The binder covers a patch of strands and loops on a YcnI-like domain-containing protein from Aphanomyces astaci, where small polar, charged and nonpolar side chains lie close together. Every structure and effect described here is computed, and none rests on a binding measurement.

Target sequence: MHLYHAVVALAVFAASSVSGHATLNPPVGAPNAYLVTSVRIGHSYPGASTKNVTVGIPTGITTVKPKQIDTWKVDFEYAEVNGTKAVTQVTWYGGDLPDDLFQDFGLQLKLADLPNGTVLYFPVTQFTVPNGTLAWTSIPDAAGKLADAAHPAPKLTVIKA

Starting binder: QRRPFDPTASSKENRQAFWEQLQMARSEREREELLREARRYKGSIRSPRQRLLMQVLIDNFAQ

Backbone model:
């Protein structure tokens, strides 16, 4: 019987647009200076709440202090390079951010003494309930091309004061 | 309804207004329309530093 043919035909993807970008505001910092910025999470999948926001911390950031946001907890990941411990990831978890609300996930950063014009990428992943994962992690290749232009990683441009 | 910028406001205020709208755009079409307006606005900025900061904003969304 061909009952499944009708069900399979009805399983054609509903067009679901995940619009917007995860971006830093402000998106600019000076060499060898502190910067307070944030990642705004302004969207999820329709009907889904963000339960975890994970931010990758690039080389070039010497200090990171995530904002304390009530009900959210914070976890750090580290890597050792030549005996030096560096934060490589910050995660806010334990909260609940519905699709129709937004939150600014704040970061106090210290930038290394980087050349003017340096671009640093902060990959952001939202873990959602339902639907799982929304990743803003695409970074340009050597030719400047993004594998997923719809989901670019937030970036910080280094500009002398 | 909502204007992308206010010609009587400062460059910083207008840059922030573009950021707010681009961040909350619901579709690729809406984002592309806002980017076109942002580029036109950038072309009117006389200060080189403010023009650079506006370009950084545009680059964050144009990818």
């Amino acid at each position: 019987m061909h009952l499944y043919h009708a069900v399979v035909a009805l399983a054609v993807f509903a067009a679901s647009s995940v619009s917007g970008h995860a971006t830093l505001n402000p998106p600019v910092g000076a060499p060898n200076a502190y910067l307070v910025t944030s990642v705004r999470i302004g969207h999820s999948y329709p009907g889904a709440s963000t339960k975890n926001v994970t931010v990758g911390i690039p080389t070039g950031i010497t200090t990171v202090k995530p904002k304390q946001i009530d009900t959210w907890k914070v976890d750090f990941e580290y890597a050792e390079v030549n005996g030096t411990k560096a934060v490589t990831q910050v995660t806010w978890y334990g909260g609940d951010l519905p699709d129709d609300l937004f939150q600014d996930f704040g970061l106090q950063l210290k930038l290394a003494d980087l050349p003017n014009g340096t671009v640093l990428y902060f990959p952001v992943t939202q873990f959602t309930v339902p639907n799982g994962t929304l990743a803003w992690t695409s970074i340009p290749d050597a030719a400047g091309k993004l594998a997923d232009a719809a989901h670019p990683a937030p970036k910080l441009t280094v500009i002398k004061a | 309804q909502r204007r992308p910028f206010d010609p009587t406001a400062s460059s910083k205020e207008n840059r922030q207004a573009f950021w707010e709208q681009l961040q909350m755009a619901r579709s690729e079409r809406e984002r592309e329309e806002l980017l076109r307006e942002a580029r036109r606005y950038k072309g009117s900025i006389r200060s080189p530093r403010q023009r650079l900061l506006m370009q950084v904003l545009i680059d964050n969304f144009a990818q």

The starting binder has three helices. On the first, Gln16 hydrogen-bonds to target Asn25, Trp19 rests against target Asn25 and Arg40, and Glu20 forms a salt bridge with that arginine. On the third, Leu52, Leu53 and Val56 cover target Pro27, Val28, Thr157 and Ile159, while Arg49 hydrogen-bonds to the backbone of target Lys160. Each candidate is made from the best design so far, called the parent, and compared with it. Residues belong to the binder unless identified as the target's.

What happens with Ser27 to Leu, Arg31 to Gln, Leu52 to Phe and Gln63 to Arg?

Prediction: The modelled interaction gets much weaker, and the parent stays. In the parent, Arg31 on the second helix lies against target His21, Leu52 against target Ile159 and the terminal Gln63 against target Leu146, while Ser27 grazes target Ser19. The candidate has no reliable placement, so the loss cannot be traced to any one swap.

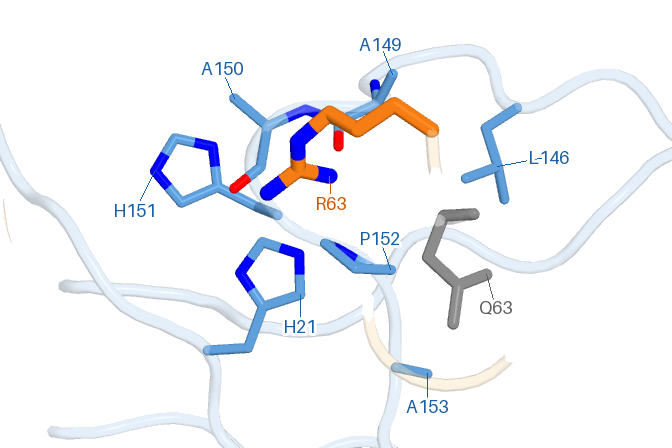
Gln63 to Arg, overlaid on the parent's pose near target His21, Leu146 and Pro152, with the old side chain gray, the new one orange and target residues blue. Only one of the repeated predictions is pictured each time, with dashes for its possible hydrogen bonds; only those that persist from model to model count as bonds in the text.

How does the binder respond to Gln21 to Ala, Glu28 to Asp and Leu57 to Tyr?

Prediction: Predicted affinity is higher, and all three swaps carry forward. Leu57 on the third helix has no lasting contact, whereas Tyr57 reaches target Pro27 and Val28. Aromatic rings pack well against proline, so this may contribute. Asp28 only brushes target Val18, and position 21 stays clear. The binder also shifts: Trp19 trades its hydrogen bond to target Thr23 for one to the backbone of target Leu24, and Gln23 loses its bonds to target His21 and Thr23.

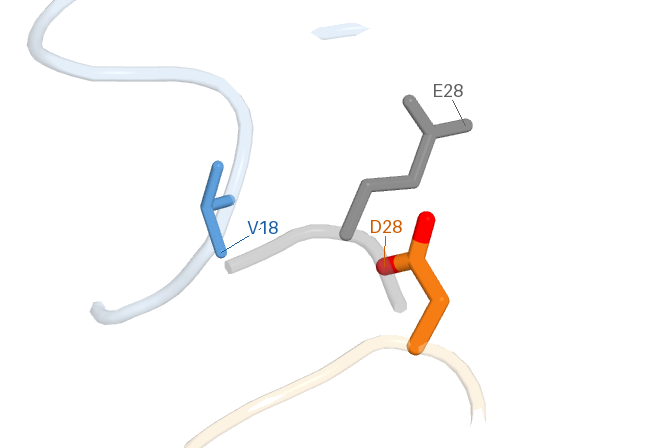
Glu28 to Asp beside target Val18.

What follows from Pro4 to Leu with Trp19 to Phe?

Prediction: Predicted affinity is about the same, and the parent is kept. Phenylalanine lacks tryptophan's ring NH, so the hydrogen bond to target Leu24 disappears, as does packing on target Thr23 and Leu24. The smaller ring still covers target Asn25 and Arg40, which may be the contacts that matter. Position 4, in a loop, stays off the target.

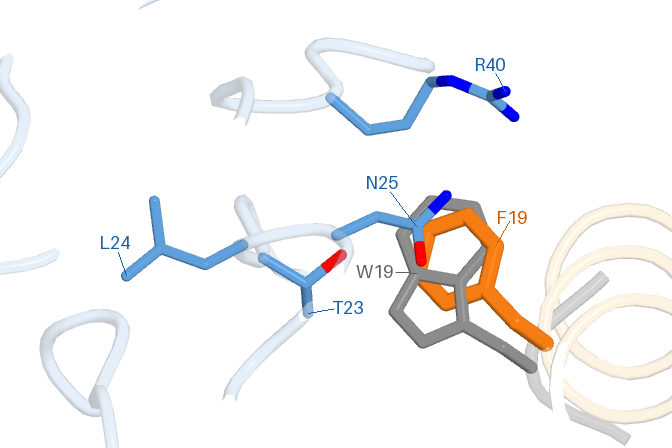
Trp19 to Phe among target Thr23, Leu24, Asn25 and Arg40.

Suppose the first helix takes Gln16 to Thr and Glu20 to Asp. What results?

Prediction: The pair is predicted to diminish binding sharply and is dropped. Both side chains are shorter. Thr16 loses the hydrogen bond to target Asn25, which Tyr57 now bonds to, while Asp20 keeps the salt bridge with target Arg40. Trp19 switches its hydrogen bond back to target Thr23. Reach may matter as much as polarity here, though the two swaps are not tested separately.

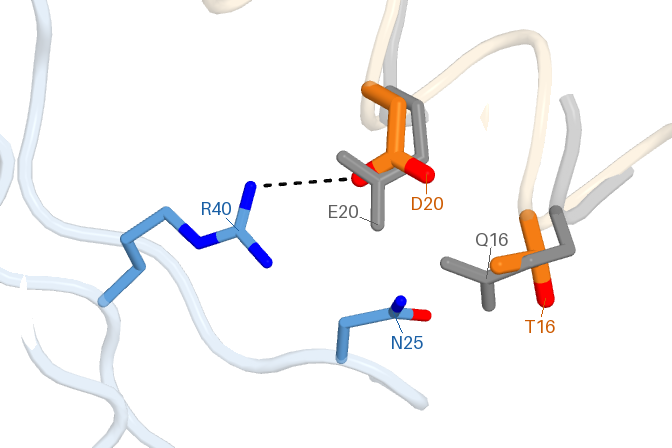
Glu20 to Asp and Gln16 to Thr, with target Arg40 and Asn25.

Where do Ala17 to Val, Gln23 to Met and Tyr57 to Leu lead?

Prediction: The modelled interaction is essentially unchanged, so the parent remains. Gln23 only skims target His21, Thr23 and Arg40, but the flexible, nonpolar Met23 settles against them, and its backbone hydrogen-bonds to target His43. Meanwhile Leu57 gives up the tyrosine's contact with target Pro27 and Val28, and Val17 touches nothing steadily. A gain and a loss may be cancelling.

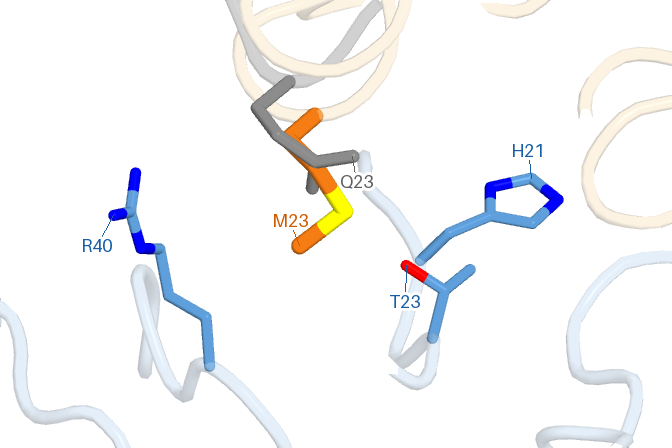
Gln23 to Met with target His21, Thr23 and Arg40.

What is the effect of Ala25 to Tyr, Arg26 to Phe, Asp59 to Trp and Asn60 to Gln?

Prediction: Predicted affinity is far lower, and nothing is retained. In the parent, loop residues 25 and 26 lightly touch target Ser19 and Val18. On the third helix, Asp59 grazes target Lys155 and Asn60 meets target Pro27. Large rings might crowd these margins, but without a dependable pose for the candidate that is conjecture.

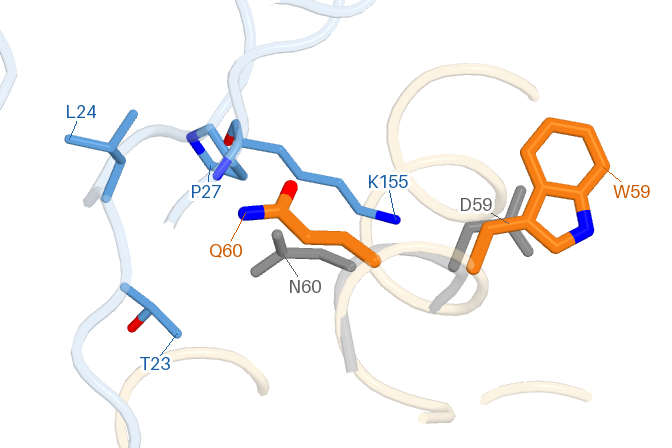
Asn60 to Gln and Asp59 to Trp, overlaid on the parent's pose near target Pro27 and Lys155.

How do Trp19 to Met, Glu20 to Gln, Arg26 to Glu and Gln63 to Asn fare?

Prediction: The modelled interaction gets weaker, leaving the parent in place. Neutral Gln20 cannot form the salt bridge and loses touch with target Arg40. Met19 also leaves that arginine, lying on target Asn25 and Pro27 as the binder shifts. Positions 26 and 63 remain marginal. Gln23 moves against target Arg40, but apparently does not replace the acid and the ring.

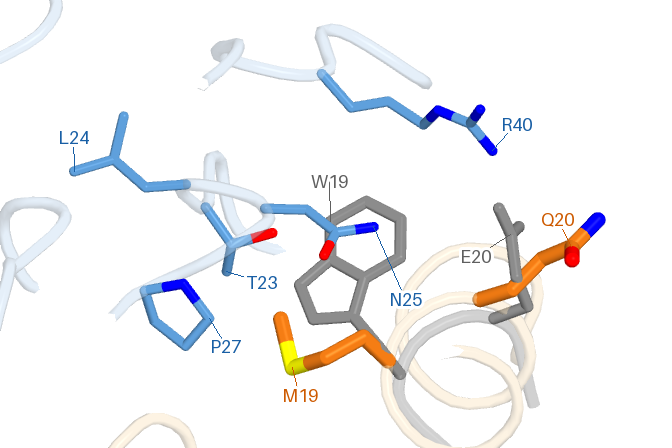
Trp19 to Met and Glu20 to Gln, with target Asn25, Pro27 and Arg40.

What about Trp19 to Phe together with Leu53 to Ile?

Prediction: These swaps are predicted to boost binding, and the candidate becomes the parent. Phe19 again keeps the packing on target Asn25 and Arg40. Ile53 touches target Val28 but not the target's Ile159, which leucine also reached, and Asn60 gains contact with target Lys155. Since Phe19 brought no gain alongside Leu4, the differently branched Ile53 is the likelier contributor, although the contacts do not show why.

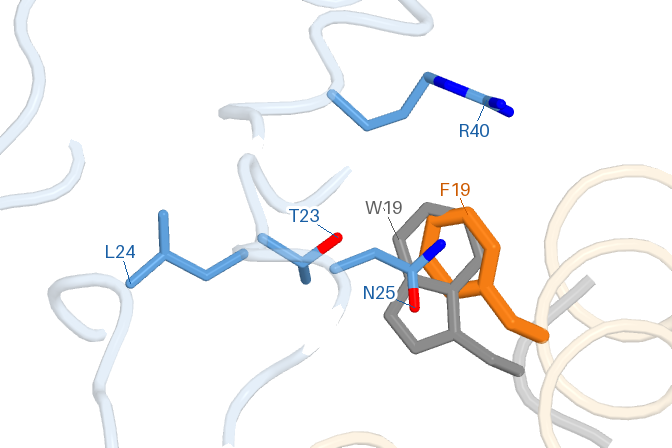
Trp19 to Phe against target Asn25 and Arg40, with Thr23 and Leu24 also drawn.

What do Leu52 to Pro and Phe61 to Gln do in the third helix?

Prediction: Predicted affinity is lower, and both are discarded. Pro52 keeps only a faint contact with target Ile159, and Gln61 largely loses the ring's packing on target Thr23. Ile53 reaches target Ile159, but Arg49 loses its hydrogen bond to the backbone of target Lys160. Proline has no backbone NH to sustain a helix, so local distortion could explain that lost bond.

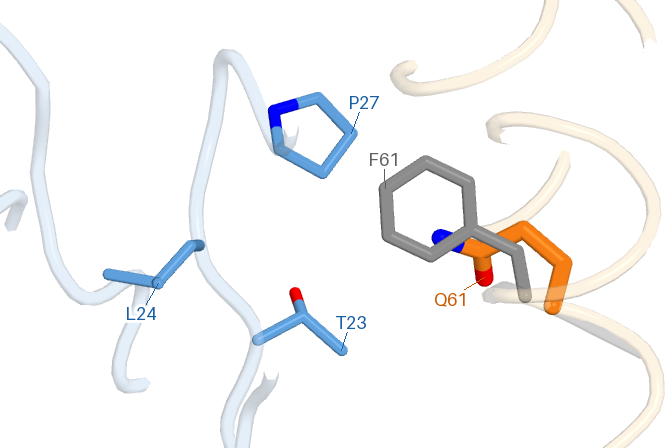
Phe61 to Gln near target Thr23, Leu24 and Pro27.

What comes of Phe19 to Arg, Ala25 to Lys, Arg49 to Glu and Tyr57 to Leu?

Prediction: A steep fall in binding is predicted, and the parent holds. No trustworthy pose emerges, so only the parent offers clues. Arg19 would put positive charge beside target Arg40, and Glu49 could not donate the hydrogen bond that the backbone of target Lys160 accepts. Tyr57's ring is also removed from target Pro27, while position 25 has little contact to lose.

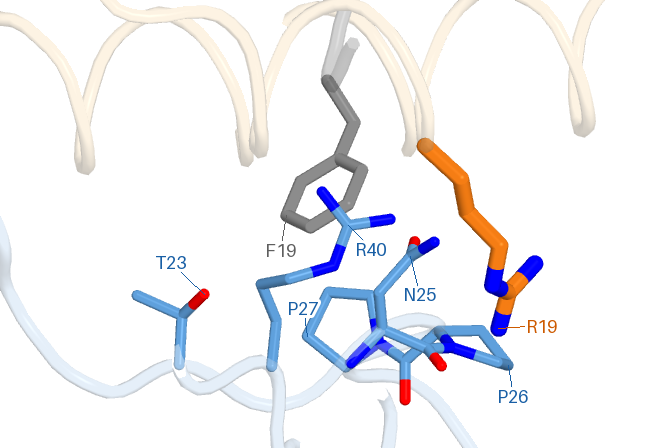
Phe19 to Arg, overlaid on the parent's pose near target Asn25, Pro27 and Arg40.

How does a candidate with Ala25 to Gly, Leu52 to Phe, Tyr57 to Pro and Gln63 to His compare?

Prediction: Its modelled interaction is far weaker, and it is set aside. Its position on the target is uncertain. The swaps alter residues lying on target Ile159, Pro27 and Pro152, and Gly25 may loosen the loop. Pro57 could both kink the third helix and forfeit the tyrosine's packing, but its share is unknown.

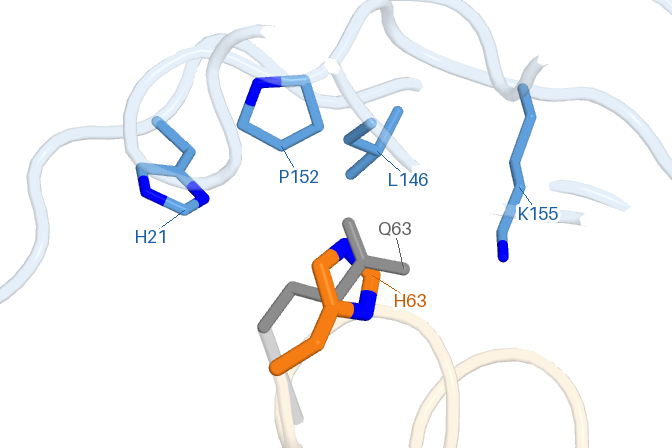
Gln63 to His, overlaid on the parent's pose near target Leu146, Pro152 and Lys155.

What if the swaps are Glu20 to Trp, Asp28 to Asn, Tyr57 to Asp and Asp59 to Asn?

Prediction: Predicted affinity is much lower, so the parent continues. Trp20 cannot make a salt bridge with target Arg40, and Asp57 would offer a charge to the nonpolar ring of target Pro27. The asparagines remove charges near target Ser17 and Lys155. These are plausible costs only, since the candidate finds no convincing pose.

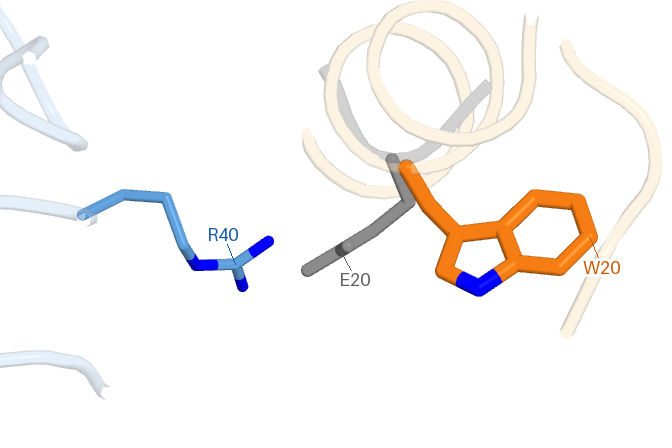
Glu20 to Trp, overlaid on the parent's pose beside target Arg40.

What changes with Ser11 to Ala, Asp28 to Ala and Tyr57 to Leu?

Prediction: The set is predicted to diminish binding greatly and is not kept. Position 11 stays off the target, Ala28 replaces packing on target Ser17 with a backbone hydrogen bond, and Leu57 still touches target Pro27. The contacts do not explain so large a drop. Leu57 also appeared in a candidate that matched its parent, so it cannot simply be blamed.

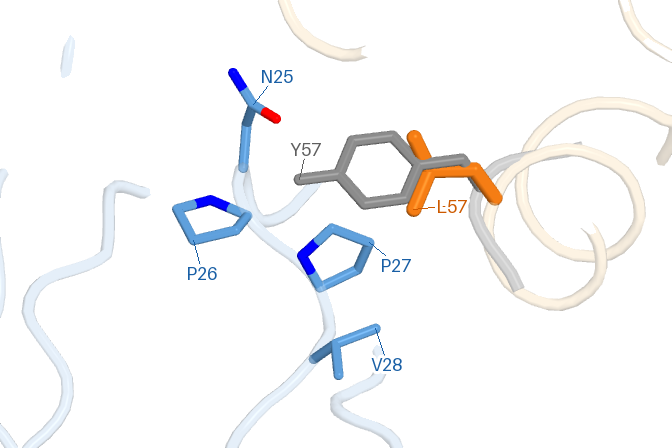
Tyr57 to Leu near target Asn25, Pro26, Pro27 and Val28.

What is expected from Phe19 to Leu, Glu20 to Arg, Arg26 to Gln and Asp28 to Glu?

Prediction: The modelled interaction gets much weaker, and the parent stands. Leu19 leaves target Arg40 and hardly reaches target Asn25. Arg20 loses the salt bridge and now carries the same charge as its former partner. Gln16's hydrogen bond goes too, and positions 26 and 28 lose contact. New third-helix contacts with target Leu24, Asn25 and Ile159 apparently cannot make up for the detached first helix.

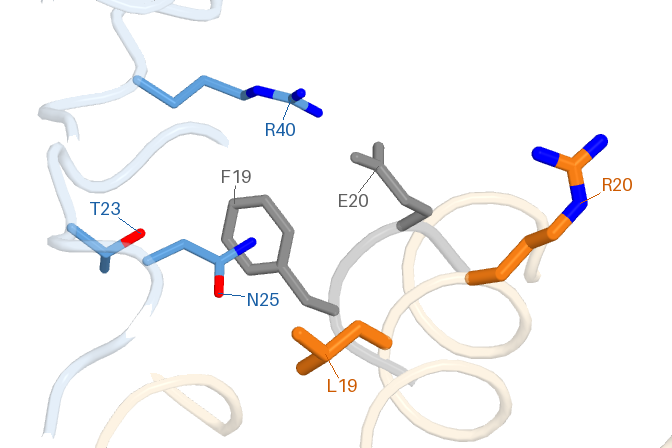
Phe19 to Leu and Glu20 to Arg, with target Thr23, Asn25 and Arg40.

What results from Phe19 to Ile, Ala25 to Lys, Arg26 to Tyr and Phe61 to Tyr?

Prediction: Predicted affinity is far lower, and the candidate is passed over. Tyr61, with its added hydroxyl, hydrogen-bonds to target Asn25 and the backbone of target Leu24. But the binder shifts, Ile19 only grazes target Asn25, and the swapped loop residues lose contact. Gln16 and Glu20, though unchanged, lose their partners. A flat ring at 19 may help hold these neighbours in place, or Tyr61 may compete for target Asn25.

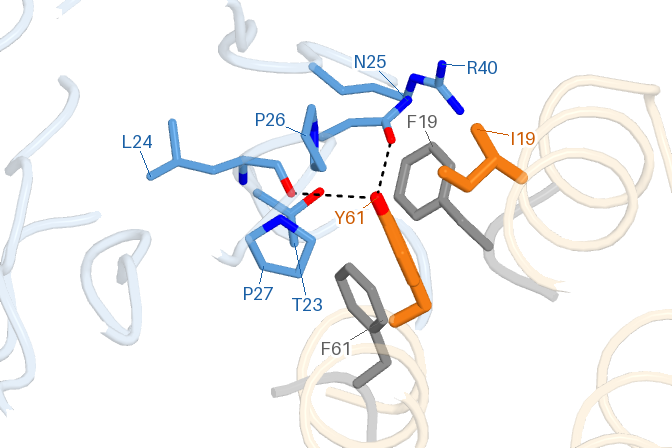
Phe61 to Tyr and Phe19 to Ile, with target Leu24, Asn25 and Arg40.

How does the design fare with Phe5 to Tyr, Leu22 to His, Ser44 to Thr and Leu52 to Ala?

Prediction: The modelled interaction gets stronger, and all four swaps are kept. Positions 5, 22 and 44 have no lasting target contact before or after. Ala52 mostly withdraws from target Ile159 and Ile53 moves against it, while Asn60 leaves target Lys155. Alanine favors helices and may make room for its neighbour. Ile53 makes the same contact in several losing candidates, however, so that alone does not explain the gain.

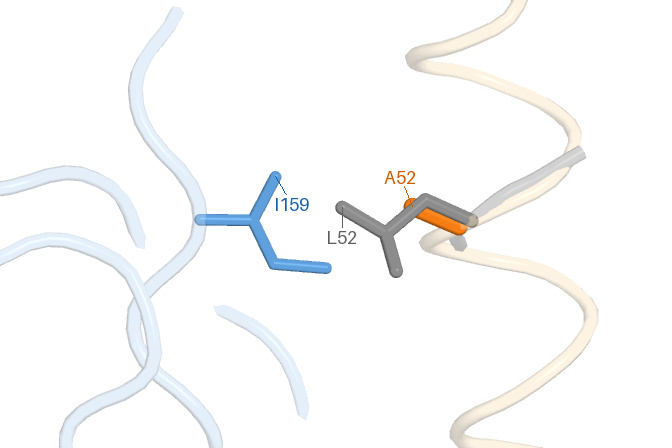
Leu52 to Ala beside target Ile159.

This candidate is the best overall, with far higher predicted affinity than the starting binder and a confidently modelled interface.

Final binder: QRRPYDPTASSKENRQAFFEAHQMARSDREREELLREARRYKGTIRSPRQRAIMQVYIDNFAQ

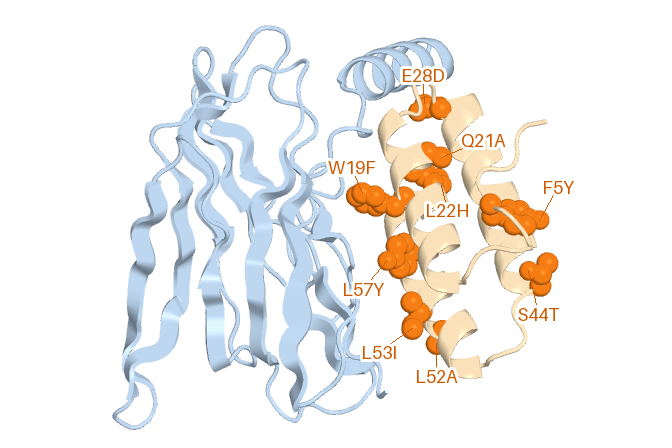
The whole final complex, with the target pale blue, the binder pale orange and side chains that differ from the start shown as orange spheres.

On the first helix, the predictions favor a long hydrogen-bonding side chain, Gln16, for target Asn25, an aromatic ring at 19 across target Asn25 and Arg40, and Glu20 for the salt bridge. Phenylalanine suffices at 19. On the third helix, they favor nonpolar cover: Ile53 on target Val28 and Ile159, Val56 on target Pro27, Val28 and Thr157, and Tyr57 on target Pro27. Position 52 can be small. Arg49 bonds to the backbone of target Lys160 and rests on target Ala161, while Gln63 lies against target Pro152.

The predictions disfavor candidates that remove the ring at 19, shorten 16 and 20 together, neutralize or reverse the charge at 20, put proline in the third helix, or add bulk at 25 or 52. Because swaps come in groups, these warnings apply most firmly to the combinations tried.